The target is a DUF6287 domain-containing protein from Streptococcus.

Target sequence: MASEQTSSGDLNIDQILNGDYTSLAGTWKNGRGQTFEFSDEGMLEGMNISSPRESSYGTVTLACGAANGAPGGFAIEVYPTGVKNPKGDHSDSSQTRLIAGQQFIDFPAEAYYYRE

Starting binder: SLKKELYELLKRELSKEVEKAKKKAKESEDAEERYKRRKKDFEKFKKLKDSNISNKTFYYIFKSLALAFNVDNSDFLKLLKKLKQ

Predicted complex (target, then binder):
Amino acid sequence: MASEQTSSGDLNIDQILNGDYTSLAGTWKNGRGQTFEFSDEGMLEGMNISSPRESSYGTVTLACGAANGAPGGFAIEVYPTGVKNPKGDHSDSSQTRLIAGQQFIDFPAEAYYYRE
Amino acid sequence: SLKKELYELLKRELSKEVEKAKKKAKESEDAEERYKRRKKDFEKFKKLKDSNISNKTFYYIFKSLALAFNVDNSDFLKLLKKLKQ
């Protein structure tokens, strides 16, 4: 069975939706100095990823958390270029970026993670 | 100690967020569910006080909690980076 591959800039959305996170590889950094590190194999450093879901407006959310049973699970929302946060968008949407949290809101510019 | 400072700073920030969620819980069933989830996470967090866990485990749990609650406290984030080295 073949699946249609969808890409937006340096991301492979179809692969992400199928649990292949290799197009996220590298370091992503926000304006507060926080980072996410994805290995070349798509493994998030120190945290688990599961349950990729596509939104109605063109992003993908990933369920994330520390070790099994740890408190504070959250989601990463992946924004391809040109796709904006419908709650309000203070990011540079000409670039791929990530946001993280339990509740998605109008985040300040410095909360968005960009490739380093 | 660094872990004790991180614990107290995060406790203060999480407590603020739980109170915000509690006040909003009356507004909808979704808001009540969010409050219950945050309260549950906060209770689990408090059980980590003086726990005998590795620096690596401590770092990722506290990072995950800060992300979950949208904690942007600069003193906390700076101290957390020191723990990872």

The structures described here, and every effect on binding, come from calculation rather than measurement.

## Step 1: Y60L, K63S and L67N

Mutating Y60L, K63S and L67N together in the binder's third helix gives a large predicted loss. The binder docks differently and gives up the hydrogen bonds from Y60 to target E45 and from K63 to the backbone of target T35. L60 now covers target F36 and F74, where L67 used to sit, while N67 hydrogen-bonds to target R32 and nearby backbone. These new contacts apparently fall short of the old ones, and the starting design remains the parent sequence.

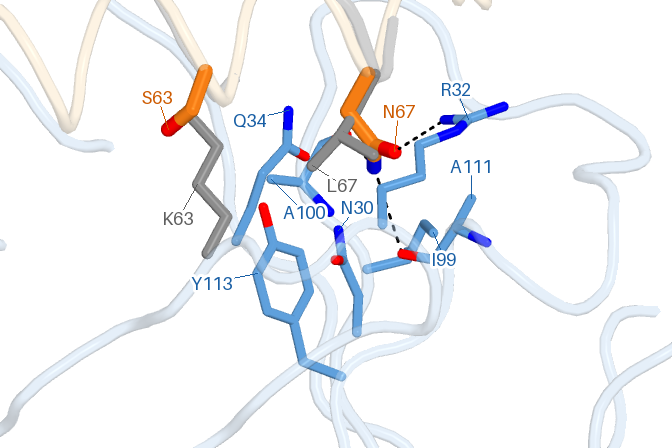
L67N and K63S near target R32, Q34 and A100, with the old binder laid onto the new pose, old side chains in gray, new ones in orange and target residues in blue. Each close-up shows one of several predicted models, with close polar atoms joined by dashes; the text goes by what most predictions agree on, which may be fewer bonds.

## Step 2: F45Y and Y60V

The pair F45Y and Y60V is strongly disfavored by the calculation, which finds no reliable placement for the binder. Binder F45 only grazes target P71, whereas Y60 lies along target E45, G46 and M47. Losing that tyrosine is the likelier cause, though this step cannot separate the mutations.

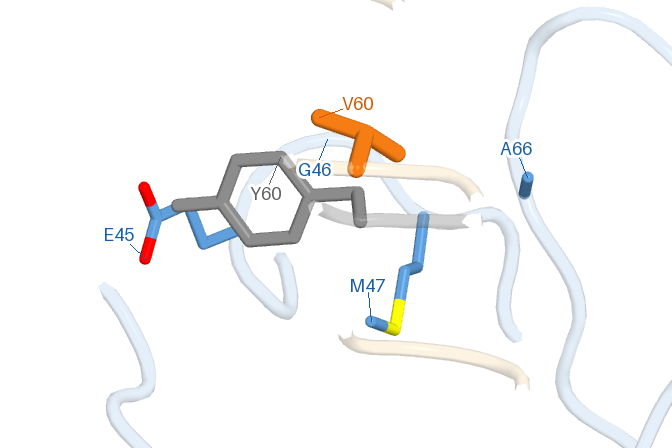
Y60V with target E45, G46, M47 and A66.

## Step 3: D41I, K63R and L65D

Combining D41I, K63R and L65D brings a large predicted loss and leaves the binding mode uncertain. In the parent sequence, D41 and L65 both touch the target loop at P71 and G72, and K63 bonds to the backbone of target T35. Isoleucine cannot make D41's hydrogen bond to the G72 backbone, and aspartate puts a charge where leucine made a nonpolar contact. Either could be costly.

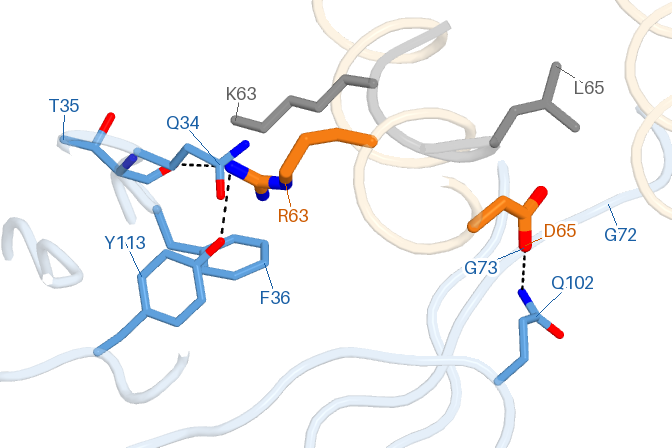
K63R and L65D with target Q34, T35, G72 and Q102.

## Step 4: K44A

K44A, in the second helix, yields a predicted gain. Alanine still touches target P71, as the lysine did, and a new backbone-to-backbone hydrogen bond appears between binder A68 and target Q102. A methyl group seems to be enough against the proline ring, and removing the long, flexible side chain may let the binder seat better. K44A joins the parent sequence.

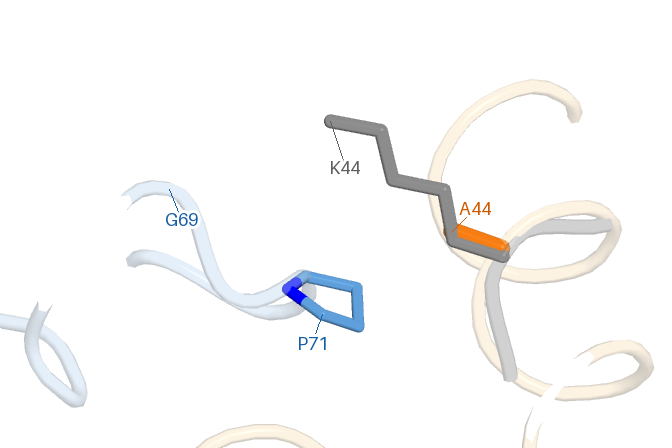
K44A beside target G69 and P71.

## Step 5: Y60I

On its own, Y60I causes a large predicted loss. Isoleucine keeps contact with target G46 and M47 and adds A66, but it has no hydroxyl to offer target E45. The backbone bond between binder A68 and target Q102 also disappears. Nonpolar bulk alone appears to be a poor substitute for tyrosine here.

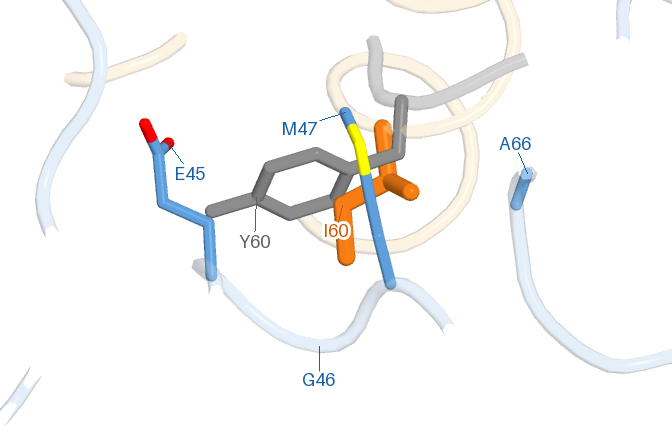
Y60I among target E45, G46, M47 and A66.

## Step 6: Y60V and A68D

With Y60V and A68D, the predicted loss is large and no dependable complex emerges. Valine again removes the tyrosine's bond to target E45. Binder A68 sits close against target G72 and Q102, where a larger, charged side chain may not fit, but its share of the damage is unknown.

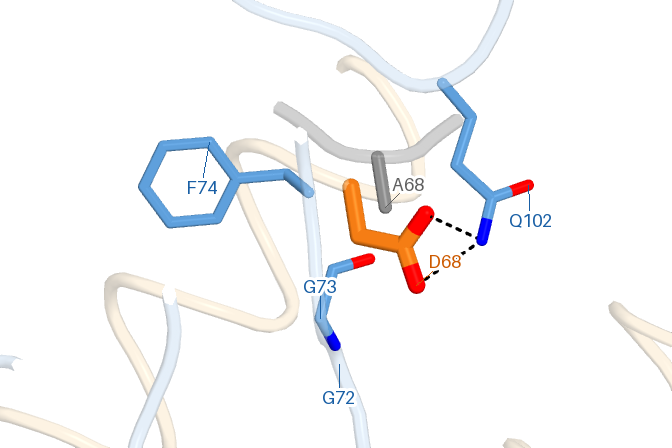
A68D with target G72, G73, F74 and Q102.

## Step 7: R38Y, A44V and D72G

The calculation strongly disfavors R38Y, A44V and D72G as a set. Binder position 38 still only brushes target Q102, and V44 meets target P71 as alanine did. Glycine gives up D72's salt bridge to target R32 and may loosen the binder loop it sits in. Elsewhere, D41 loses its bond to target G72, and K84 replaces K56 as the partner of target E45. No single mutation can be blamed.

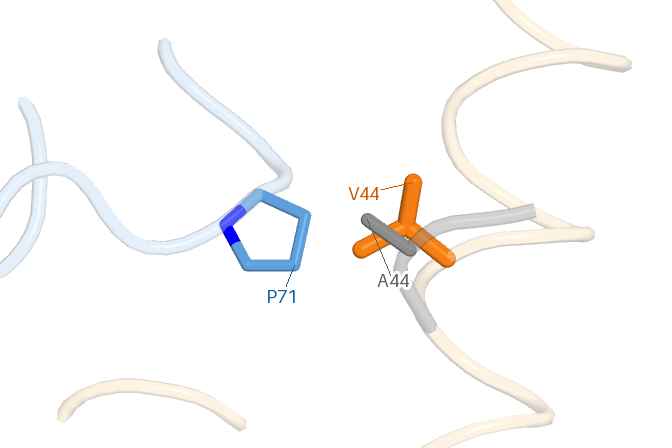
A44V next to target P71.

## Step 8: I61L and K63Y

I61L with K63Y produces a large predicted loss, and the model cannot place the binder with confidence. In the parent sequence, I61 rests against target A70 and P71, while K63 crosses target M47 and bonds to the T35 backbone. Leucine branches differently and tyrosine trades a flexible, charged chain for a rigid ring, so either might spoil the fit.

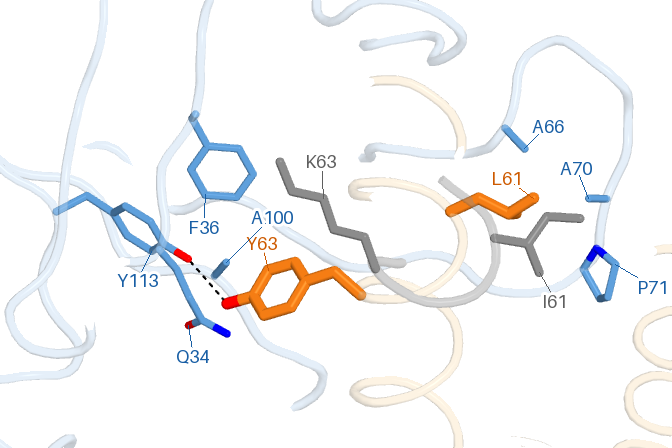
K63Y and I61L with target Q34, F36, A70 and P71.

## Step 9: Y60T

Y60T is heavily disfavored by the calculation. Like isoleucine, threonine touches target G46, M47 and A66 but misses E45. Binder I61 also slips off target P71, and K81 loses a bond to the backbone of target G33. Threonine does carry a hydroxyl, which suggests that tyrosine's value lies in its long ring, both as a contact surface and as a way to reach the glutamate.

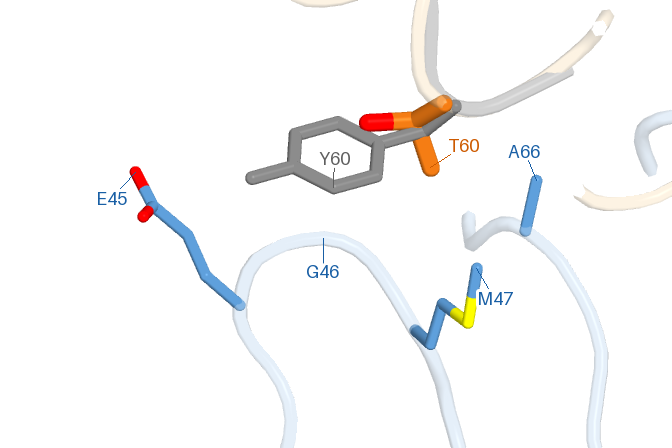
Y60T among target E45, G46, M47 and A66.

## Step 10: S64Y

A large predicted loss follows S64Y, in the middle of the third helix. The serine tucks against target F74 and hydrogen-bonds to the backbone of target G72. Tyrosine reaches M47 as well as F74 but forfeits that bond. Although some contacts form elsewhere, binder Y60 comes away from target G46 and M47, and I61 from P71. The ring probably crowds out its neighbors.

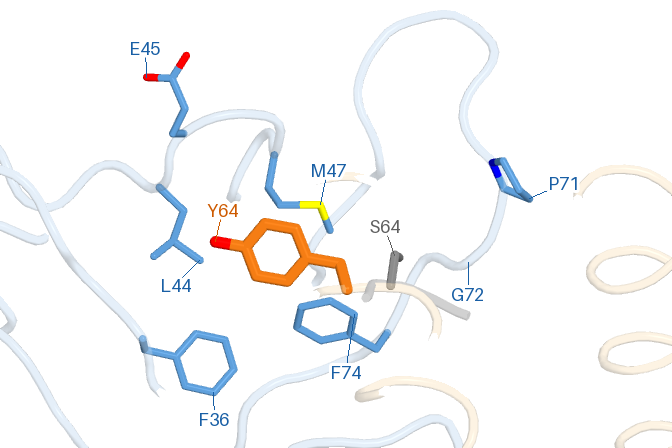
S64Y surrounded by target F36, M47, G72 and F74.

## Step 11: D41W

D41W also registers a large predicted loss. Tryptophan spreads over target P71, G72, G73 and Q102, but it does not replace the aspartate's hydrogen bonds to G72 and Q102. Binder R34, I61 and A68 lose contacts too. This patch seems to suit a compact hydrogen-bonding group better than a broad aromatic surface.

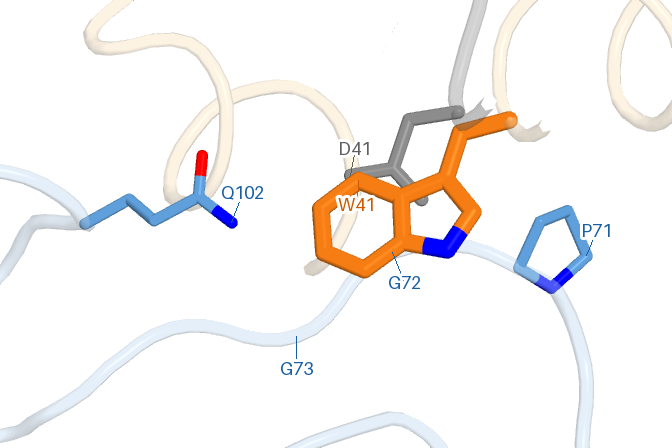
D41W against target P71, G72, G73 and Q102.

## Step 12: K63V and L65Y

Together, K63V and L65Y are strongly disfavored by the calculation. Valine touches target Q34 instead of T35 and M47, and tyrosine leaves target P71 to lie against G72 and Q102. The binder shifts, picking up contacts through K47, K56 and T57 but breaking D41's bonds to target G72 and Q102. The new arrangement looks like a poor trade.

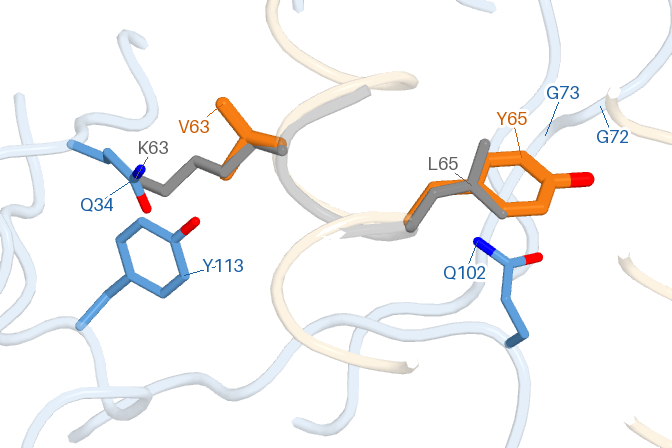
L65Y and K63V near target Q34, G72 and Q102, with the old binder laid onto the new pose.

## Step 13: L67T and L77I

For L67T with L77I, the result is a predicted gain. T67 keeps target F74 and exchanges F36 for A100. In the fourth helix, I77 keeps target Q34 and adds R32. Binder N70 gains a hydrogen bond to the backbone of target A100, while D72 loses its salt bridge to R32. The smaller threonine may let the following loop approach the target strand, but the credit belongs to the pair. Both enter the parent sequence.

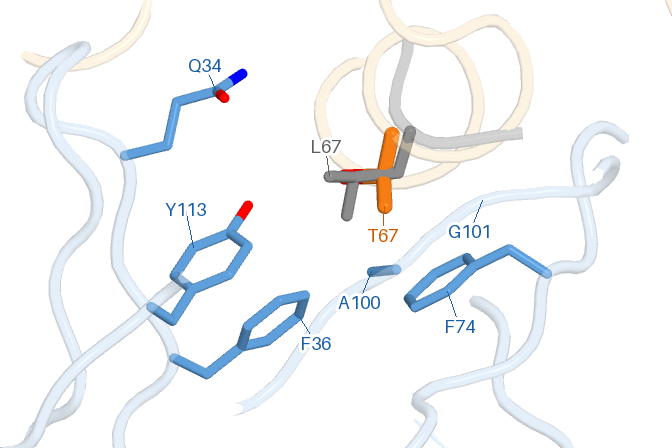
L67T with target F36, F74, A100 and G101.

## Step 14: K63W and K84Y

K63W plus K84Y leads to a large predicted loss. Tryptophan lies against target T35, F36 and M47 but lacks the lysine's bond to the T35 backbone. Y84 gains a hydrogen bond to target E37, which K84 hardly reached. Meanwhile, binder I61 leaves target P71 and N70 loses its bond to A100. The bulky ring at 63 may be displacing the helix, and removing positive charge near target E37 may add to the cost.

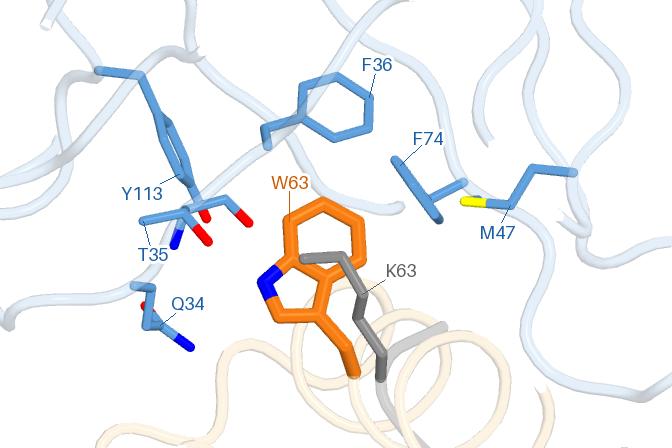
K63W with target T35, F36 and M47.

## Step 15: L65Q

L65Q is disfavored by the calculation. Leucine covers target P71 and G72, whereas glutamine retains only P71. Binder D41 and I61 also lose their grip on that loop, and the return of the D72 salt bridge to target R32 does not make up for it. The nonpolar leucine probably helps hold this cluster together.

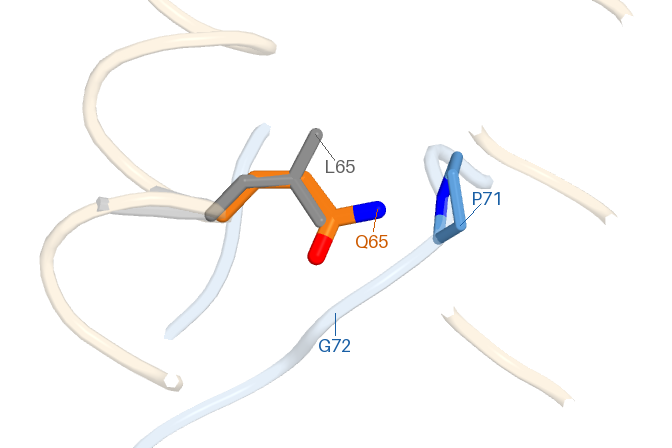
L65Q beside target P71 and G72.

## Step 16: K3R, R34L and T57D

The calculation favors K3R, R34L and T57D together. Binder positions 3 and 57 make no lasting target contact before or after. L34 gives up arginine's hydrogen bond to target Q103 but nestles against both Q102 and Q103. Binder R38 now bonds to Q102, K63 forms a salt bridge with target E37, and K84 takes over target E45 from K56. R34L is the most direct change at the interface, though the others could act indirectly. All three pass into the parent sequence.

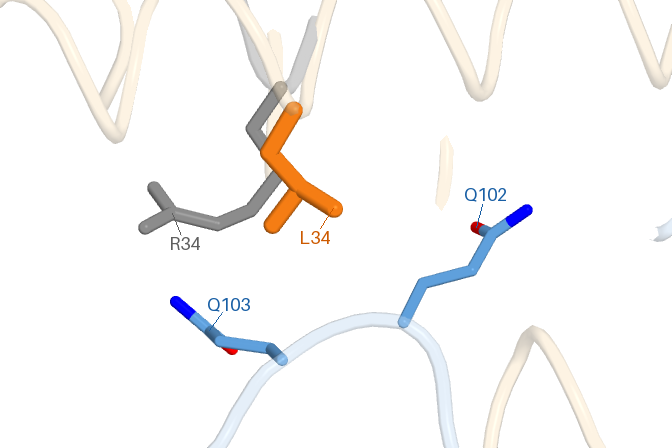
R34L against target Q102 and Q103.

## Step 17: R37H and L65T

R37H combined with L65T gives a predicted loss. The shorter histidine bonds to target Q102 but loses arginine's bond to the backbone of target G73. Threonine replaces leucine's nonpolar cover of target P71 and G72 with a hydrogen bond to the P71 backbone, and binder L34 loses touch with Q102. This fits a preference for leucine at 65, although R37H may also contribute.

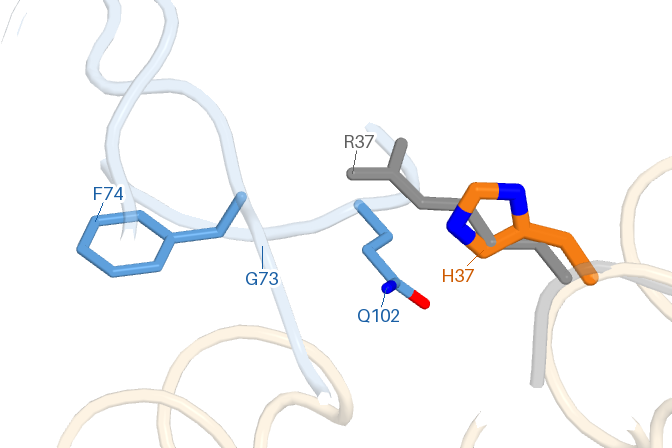
R37H near target G73, F74 and Q102.

## What this target wants

The best design comes from step 16 and carries K3R, R34L, K44A, T57D, L67T and L77I. It shows a large predicted gain over the start, with a confidently modelled interface.

Final binder: SLRKELYELLKRELSKEVEKAKKKAKESEDAEELYKRRKKDFEAFKKLKDSNISNKDFYYIFKSLATAFNVDNSDFIKLLKKLKQ

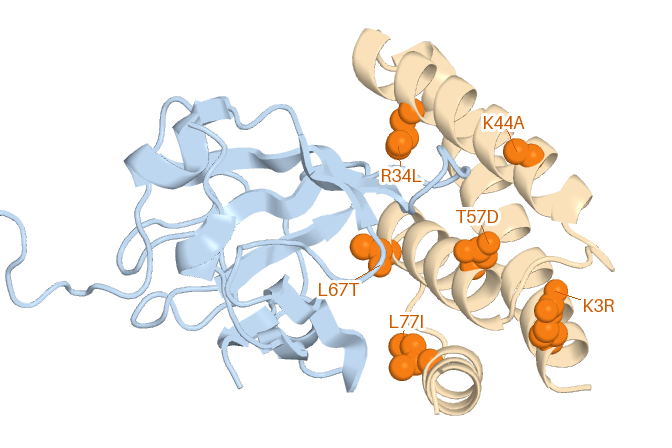
The whole final complex, with the target in pale blue, the binder in pale orange and side chains that differ from the start as orange spheres.

The predictions favor a close fit around the target loop from A70 to G73. Binder A44, I61, L65 and A68 supply small or medium nonpolar side chains, while R37, D41 and S64 hydrogen-bond to the loop's backbone. Single mutations support a small residue at 44, leucine over glutamine at 65, and aspartate and serine over large rings at 41 and 64.

Along the neighboring surface, the calculation prefers tyrosine at 60, long enough to bond to target E45. Lysine at 63 reaches target T35 and E37 and appears worth keeping, though it is never mutated alone. At the edges, the favored combinations put L34 against target Q102 and Q103, T67 against F74 and A100, and I77 against R32 and Q34.

The predictions argue against shortening Y60, adding aromatic bulk at 41 or 64, and making position 65 polar. Here, extra contacts rarely pay in the model when they cost an existing hydrogen bond to the target's G72 loop.